Designing a nanobody against a NUDIX hydrolase

The target is a NUDIX hydrolase from Euryhalocaulis.

Target sequence: MADADEGYLMLETVKQLWPTREKLTGPAITQAGVIPYAVKDGVAVYLLVTSRRTGRWIFPKGGCDAGESAPECAAREAREEAGVEGEVTGPAVGFYRDRKVHPMRRKLIEVAMYPLRVSEQLEDWPEKDERQRHWATLEEARKLLTTPGLFELVERAEEHILAAHEASGAGHQA

Starting nanobody, numbered sequentially along the chain: EVQLVESGGGVVQPGGSLRLSCVASRISDSRISMAWYRQTPGNQRDWLATINVLGITEYADSVKGRFTVSRDNAKNTVYLQMNSLRPEDTALYYCRDIVTGYWGQGTLVTVSS

Folding the sequences together gives this model.
Amino acid sequence: MADADEGYLMLETVKQLWPTREKLTGPAITQAGVIPYAVKDGVAVYLLVTSRRTGRWIFPKGGCDAGESAPECAAREAREEAGVEGEVTGPAVGFYRDRKVHPMRRKLIEVAMYPLRVSEQLEDWPEKDERQRHWATLEEARKLLTTPGLFELVERAEEHILAAHEASGAGHQA
Amino acid sequence: EVQLVESGGGVVQPGGSLRLSCVASRISDSRISMAWYRQTPGNQRDWLATINVLGITEYADSVKGRFTVSRDNAKNTVYLQMNSLRPEDTALYYCRDIVTGYWGQGTLVTVSS
């Protein structure tokens, strides 16, 4: 981040998302993440996972492999980190910025977030022993998700998810 | 803040059953997501099972098939039904509010002949 970009972070992110006093290394690293969801009894629930280092509640995310599209990457991270499979149901609902904590330096990460309708929850998956998973309502997600900007993406996703659920006729069920 | 009180612990023979209860109070809405943990001396607390506000459950491999978590929303209570108990299930059992991270006081389960 150049001086102008750092000033931009001070003007816009000091109030909202980013620390302005720490030097960020290089341009933001783009990753793909996923908002895995299901609708049960007309209520959307979201599958959160704990981060491996700090145990904070987050969504699955990571860097894309060579030749992998961002939606494919998001789906793969859902399987690897959260043990779920399903279908990415729309374009990215937005981005959030986070920082990868390193003992010497911090790096800015920008994560594009994709909604994924879960069709299968696996009993065994690569990171099962390293992370917990939890199906949260929107209200719980508001309290559990502490990364700046992340909850707002879930809110945006929910609007589209519930609208699509209603349009499919499934919302008329009891 | 939420307050959690576990009960139902006791002494049981191997192969026996117990039902633990976790009563939640000091909440404006009686529906919270809860998890059960257990702890033996000198070790960290091990996660056992979770039940969310909608009744979706998940279990640790060590207890799957033997333990069942359930909830009674009218009583603000989550249960842990423990069947086919083994001596290695002897531990202090805790419930935990997933959102706040608060713990109950624990209830002791001893499985011995």

Every structure and outcome here comes from a computer prediction, and none is measured.

If the starting design acquires L54V+I56G+E58F, which way does binding move?

Prediction: Sharply downward. In the starting binder's CDR2, L54 rests against target K40, V43 and V45, I56 against K40 and W135, and E58 forms a salt bridge with target R133. The variant cannot be placed reliably. Lost packing and lost charge are both plausible causes.

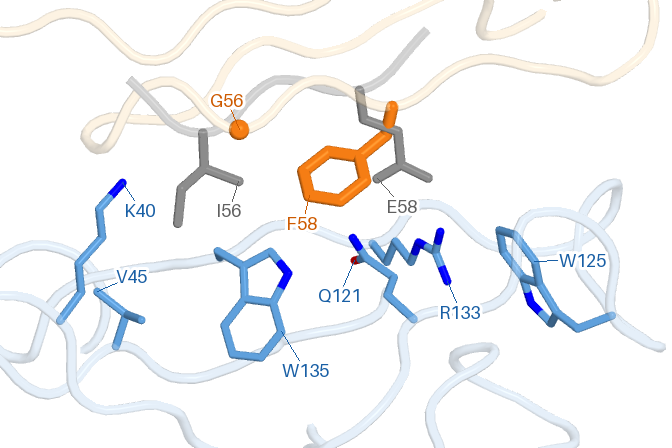
E58F and I56G near target K40, R133 and W135, with old side chains gray, new ones orange and target residues blue. Here and below, any dashes link polar atoms that lie close in one sampled model; the text follows the consensus of the predictions, so the two can differ.

Does N52T+G55N+I98G make the starting design a better, worse or equivalent binder?

Prediction: A far worse binder. Binder N52 originally hydrogen bonds to the backbone of target W135, G55 grazes target K40, and I98 in CDR3 leans on target H134. No dependable binding mode remains, perhaps because threonine and glycine cannot reach as far.

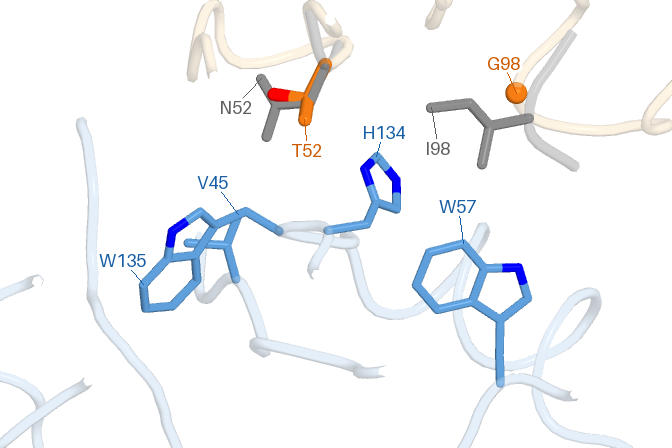
N52T and I98G, overlaid on the earlier pose, near target W57, H134 and W135.

How does E58N alone alter the interaction?

Prediction: It is greatly diminished. Neutral asparagine cannot keep the salt bridge to target R133, and the binder's placement becomes uncertain. This suggests that the starting design depends on that charge pair.

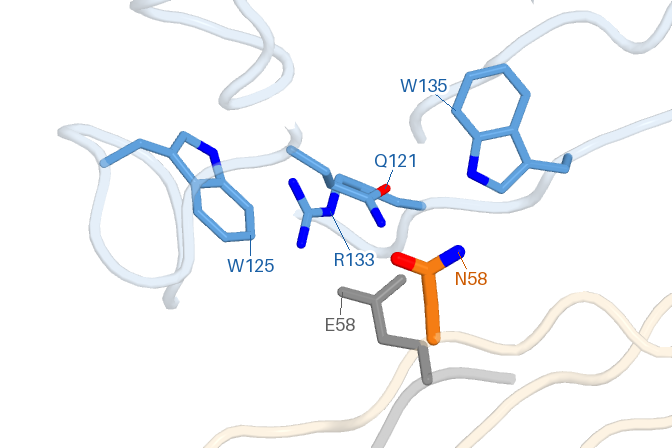
E58N near target Q121, R133 and W135.

Does I98L impair binding of the starting design?

Prediction: Yes, severely. Leucine is the same size as the isoleucine lying against target H134, but branches farther from the backbone. Shape may matter here, though there is no trustworthy complex to show how.

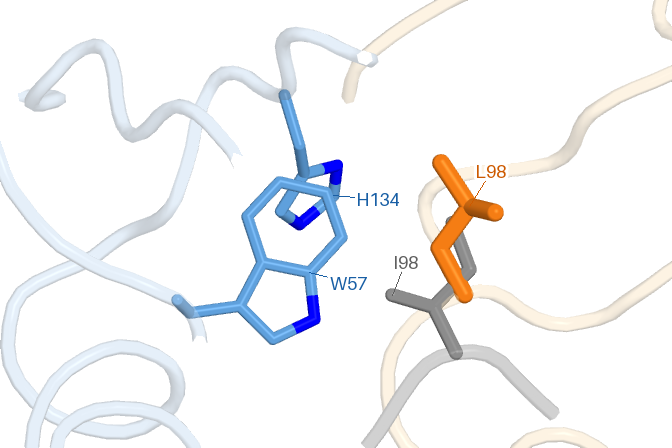
I98L beside target W57 and H134.

Suppose the starting design takes on I56V: where does binding go?

Prediction: Steeply downward. One carbon shorter, binder V56 still meets target W135 but loses K40. Binder L54 also trades its packing against target K40 for T137, and binder D61 comes near the like-charged target E123. Position 56 seems to need reach.

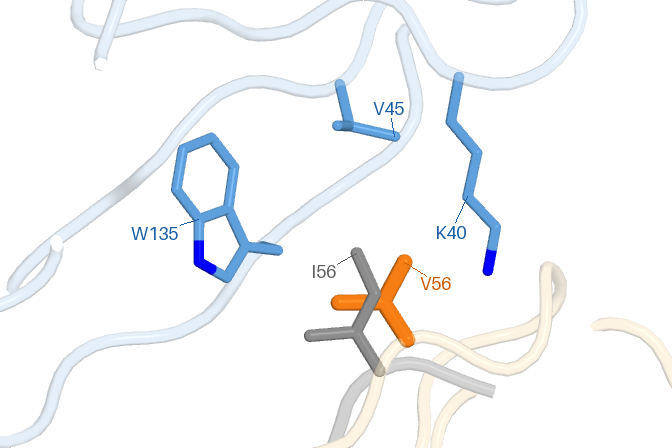
I56V near target K40, V45 and W135.

Is the binder better, worse or equivalent with S33R+T50R+N52P?

Prediction: Much worse. Beforehand, binder S33 in CDR1 hydrogen bonds to target E140, T50 skims target H134, and N52 bonds to the target's W135 backbone. The variant finds no convincing fit. Two arginines may crowd this patch, and proline cannot donate a hydrogen bond.

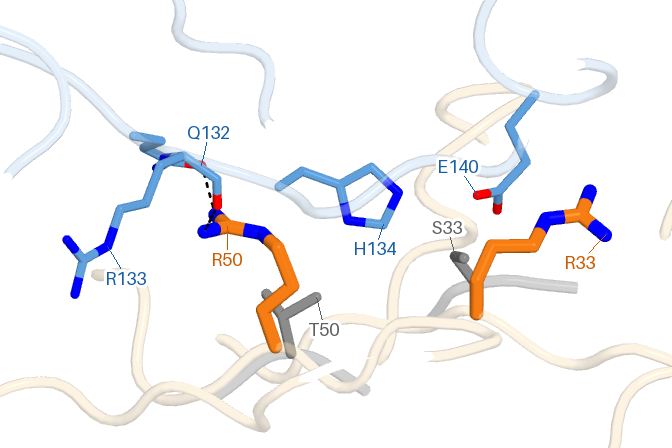
S33R and T50R near target Q132, H134 and E140.

What does N52R+L54F+I98S do to the interaction?

Prediction: It weakens it greatly. Bulkier residues replace the binder's contacts with target W135 and the V43 and V45 patch, while a small polar serine replaces the partner of target H134. With no reliable placement, the three effects cannot be separated.

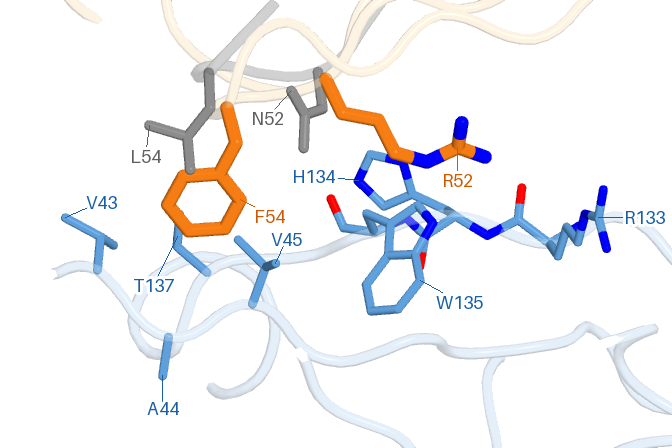
L54F and N52R, overlaid on the earlier pose, near target V43, V45 and W135.

Is binding impaired by V53H+L54I+I56L?

Prediction: Yes, heavily. Binder H53 gains a hydrogen bond to target T137, which valine only brushed. However, I54 keeps target V43 and adds T137 while losing K40 and V45, L56 loses target W135, and binder E58 stops packing against target R133. The losses apparently outweigh the gains.

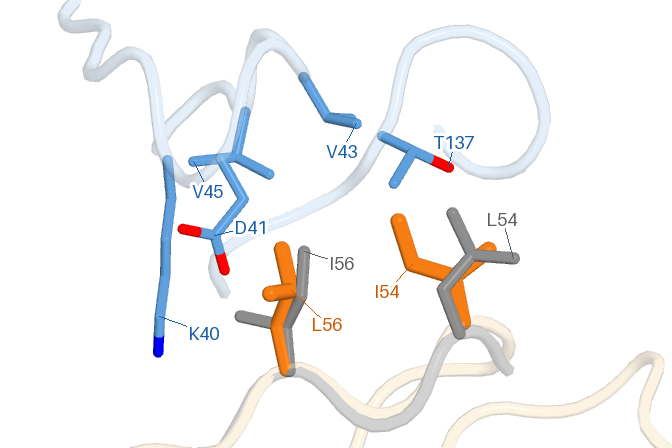
L54I and I56L near target K40, V43 and T137, with the old binder overlaid on the new pose.

Which direction does binding take with T50H+L54Q+V99T?

Prediction: Far downward. Histidine adds bulk beside target H134. Polar side chains replace binder L54, which faces the target's V43 and V45, and V99, which lies along target E140 and K143. Weaker hydrophobic packing could be responsible, but the complex is too uncertain to tell.

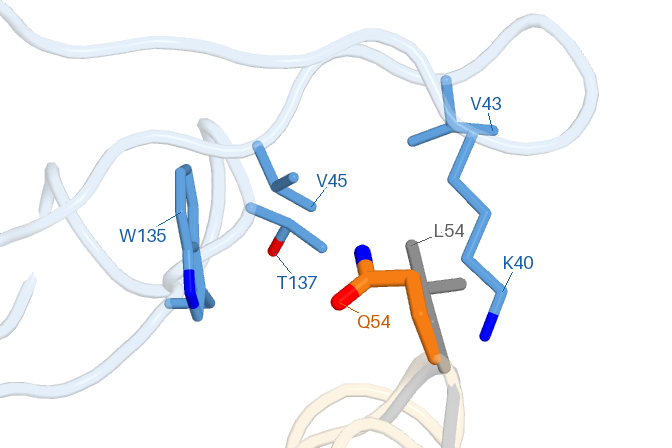
L54Q, overlaid on the earlier pose, near target K40, V43 and V45.

How does V53L+L54F+I98L compare with the starting design: better, worse or equivalent?

Prediction: Far worse, with no settled binding mode. These binder positions, originally near target T137, V43 and H134 respectively, all stay hydrophobic, so that property alone seems insufficient.

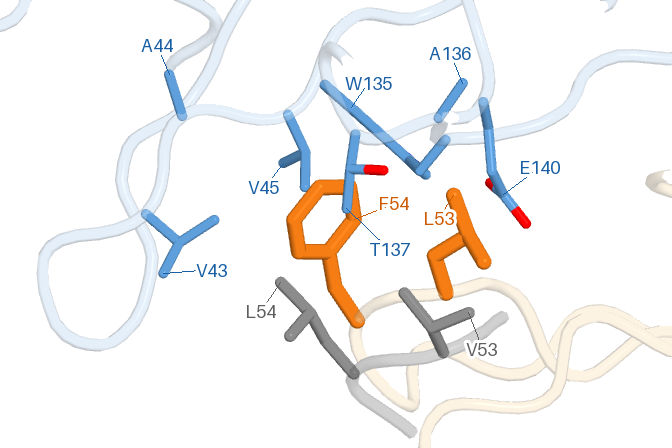
L54F and V53L, overlaid on the earlier pose, near target V43, T137 and E140.

How does I98M change the interaction?

Prediction: It is strongly diminished. Flexible methionine replaces the branched side chain against target H134, and no reliable contacts remain to explain the loss. The starting design is still the best design so far.

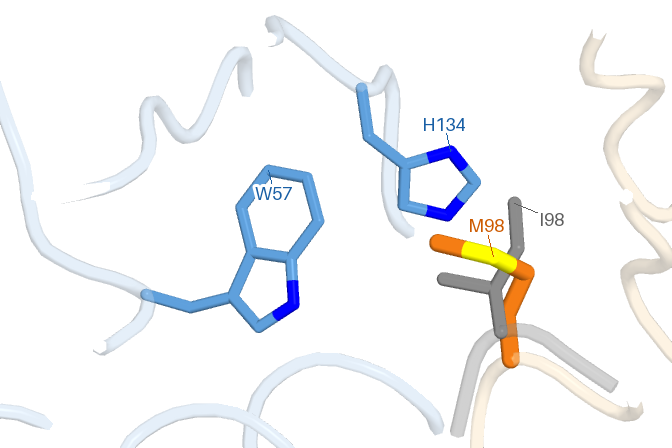
I98M beside target W57 and H134.

Does I32T+L54I+I56M harm binding?

Prediction: No, it improves binding. Binder M56 keeps target K40 and W135 and adds V45, as might suit a long, flexible side chain. I54 stays against target K40 and V45 but loses V43 and the backbone hydrogen bond to K40, while T32 just reaches target E140. Binder S33 also gains a hydrogen bond to target H134, and V53 settles against target T137. No substitution can be credited alone, and all three carry forward.

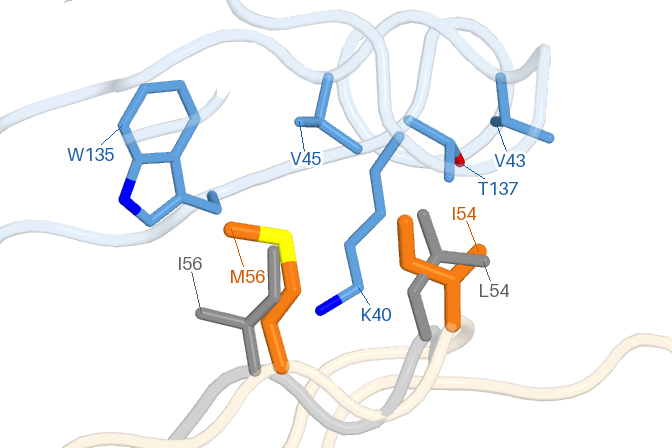
L54I and I56M near target K40, V45 and W135.

If the best design so far now acquires E58N, which way does binding move?

Prediction: Sharply downward. Binder N58 exchanges the salt bridge for hydrogen bonds to target Q121 and R133. Binder Y37 and W47 engage target Q132, and T50 bonds to the target's R133 backbone. Yet V53 loses its packing with target T137, and I54 with target K40 and V45. The added contacts apparently do not compensate, and the substitution is dropped.

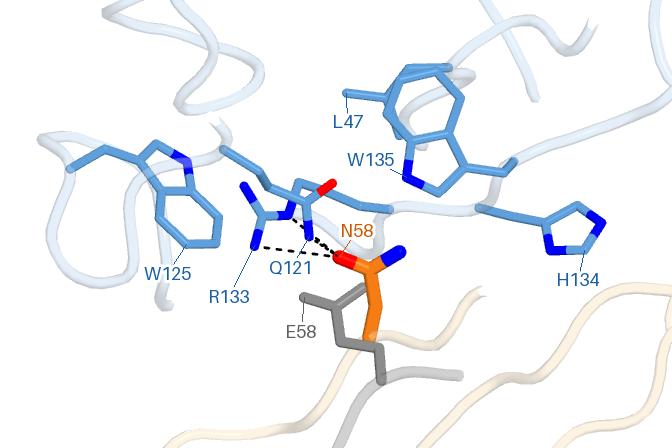
E58N near target Q121, R133 and H134.

Does V53I+E58N+I98L give a better, worse or equivalent binder?

Prediction: A better binder. Binder I53 shifts from target T137 to E140, packing against it and bonding through its own backbone. N58 again bonds to target Q121 and R133, and L98 spans target W57 as well as H134. Binder Y37 gains target Q132, although I54 loosens from target K40 and V45, and V99 from target E140.

E58N and I98L each fare badly alone in earlier designs, so their effects appear to depend on the surrounding residues. V53I is never tested alone. All three carry forward.

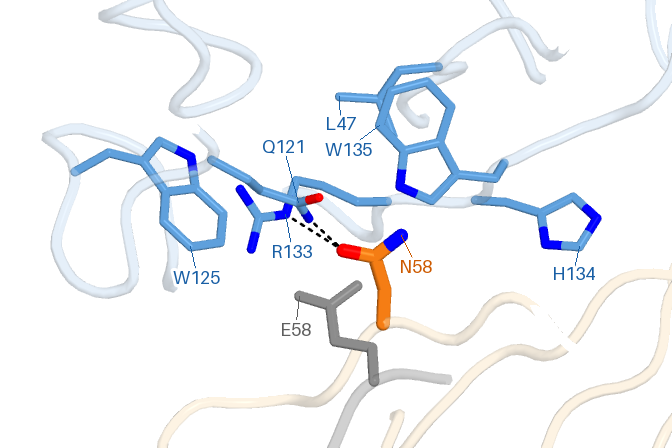
E58N among target Q121, R133 and W135.

What effect does R31P have on the interaction?

Prediction: It is enhanced, and the substitution is kept. Neither residue at this CDR1 position touches the target consistently, so contacts do not explain the gain. Proline might stiffen the loop in a useful shape.

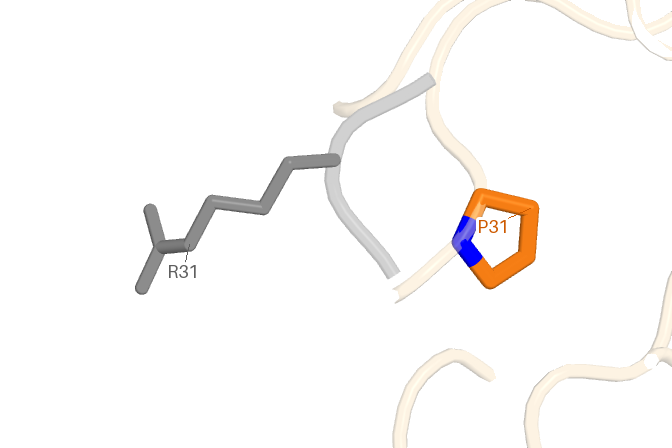
R31P, with the old binder overlaid on the new pose and no target residue close enough to draw.

Does I54L+N58Y+L98Y impair binding of the best design so far?

Prediction: Yes, drastically, and the set is discarded. Binder I54 has only glancing contacts to lose, but N58 bonds to target Q121 and R133, and L98 fits against target W57 and H134. The tyrosines may be too large, though no credible complex emerges to confirm it.

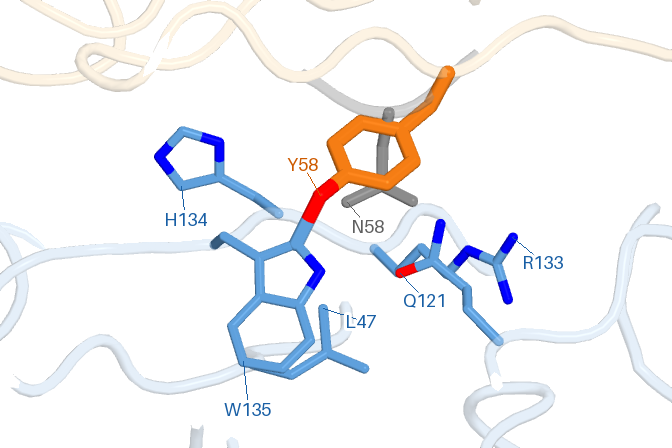
N58Y near target Q121, R133 and W135.

The best design overall carries R31P+I32T+V53I+L54I+I56M+E58N+I98L. It has a confidently modelled interface and is predicted to bind far better than the start.

Final sequence: EVQLVESGGGVVQPGGSLRLSCVASRISDSPTSMAWYRQTPGNQRDWLATINIIGMTNYADSVKGRFTVSRDNAKNTVYLQMNSLRPEDTALYYCRDLVTGYWGQGTLVTVSS

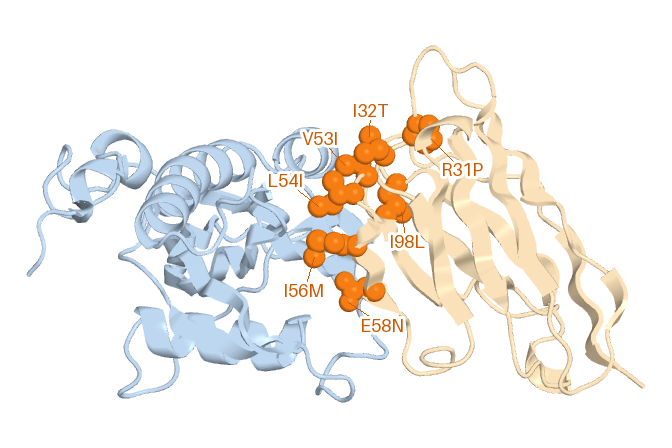
The final complex, with the target pale blue, the binder pale orange and side chains that differ from the start as orange spheres.

The predictions favor a binder that lines the target's Q132 to W135 strand with hydrogen bonds, from compact polar S33, T50 and N52 and from framework Y37, with W47 packing alongside. Binder D61 and K64 add salt bridges to target K128 and E123.

Around this core, they favor a long hydrophobic M56 across target K40, V45 and W135, T32 and I53 against target E140, L98 against target W57 and H134, and V99 against target K143 and L144. Proline is favored at binder position 31 without any steady contact. Position 58 needs a partner for target R133: glutamate, or asparagine when accompanied by I53 and L98.

They disfavor shortening binder residue 56, methionine at 98, and the combinations that put bulky residues at 33, 50 or 52 or aromatic rings at 54, 58 or 98. Even conservative substitutions are best judged together, since one that lowers predicted binding alone can belong to a set that raises it.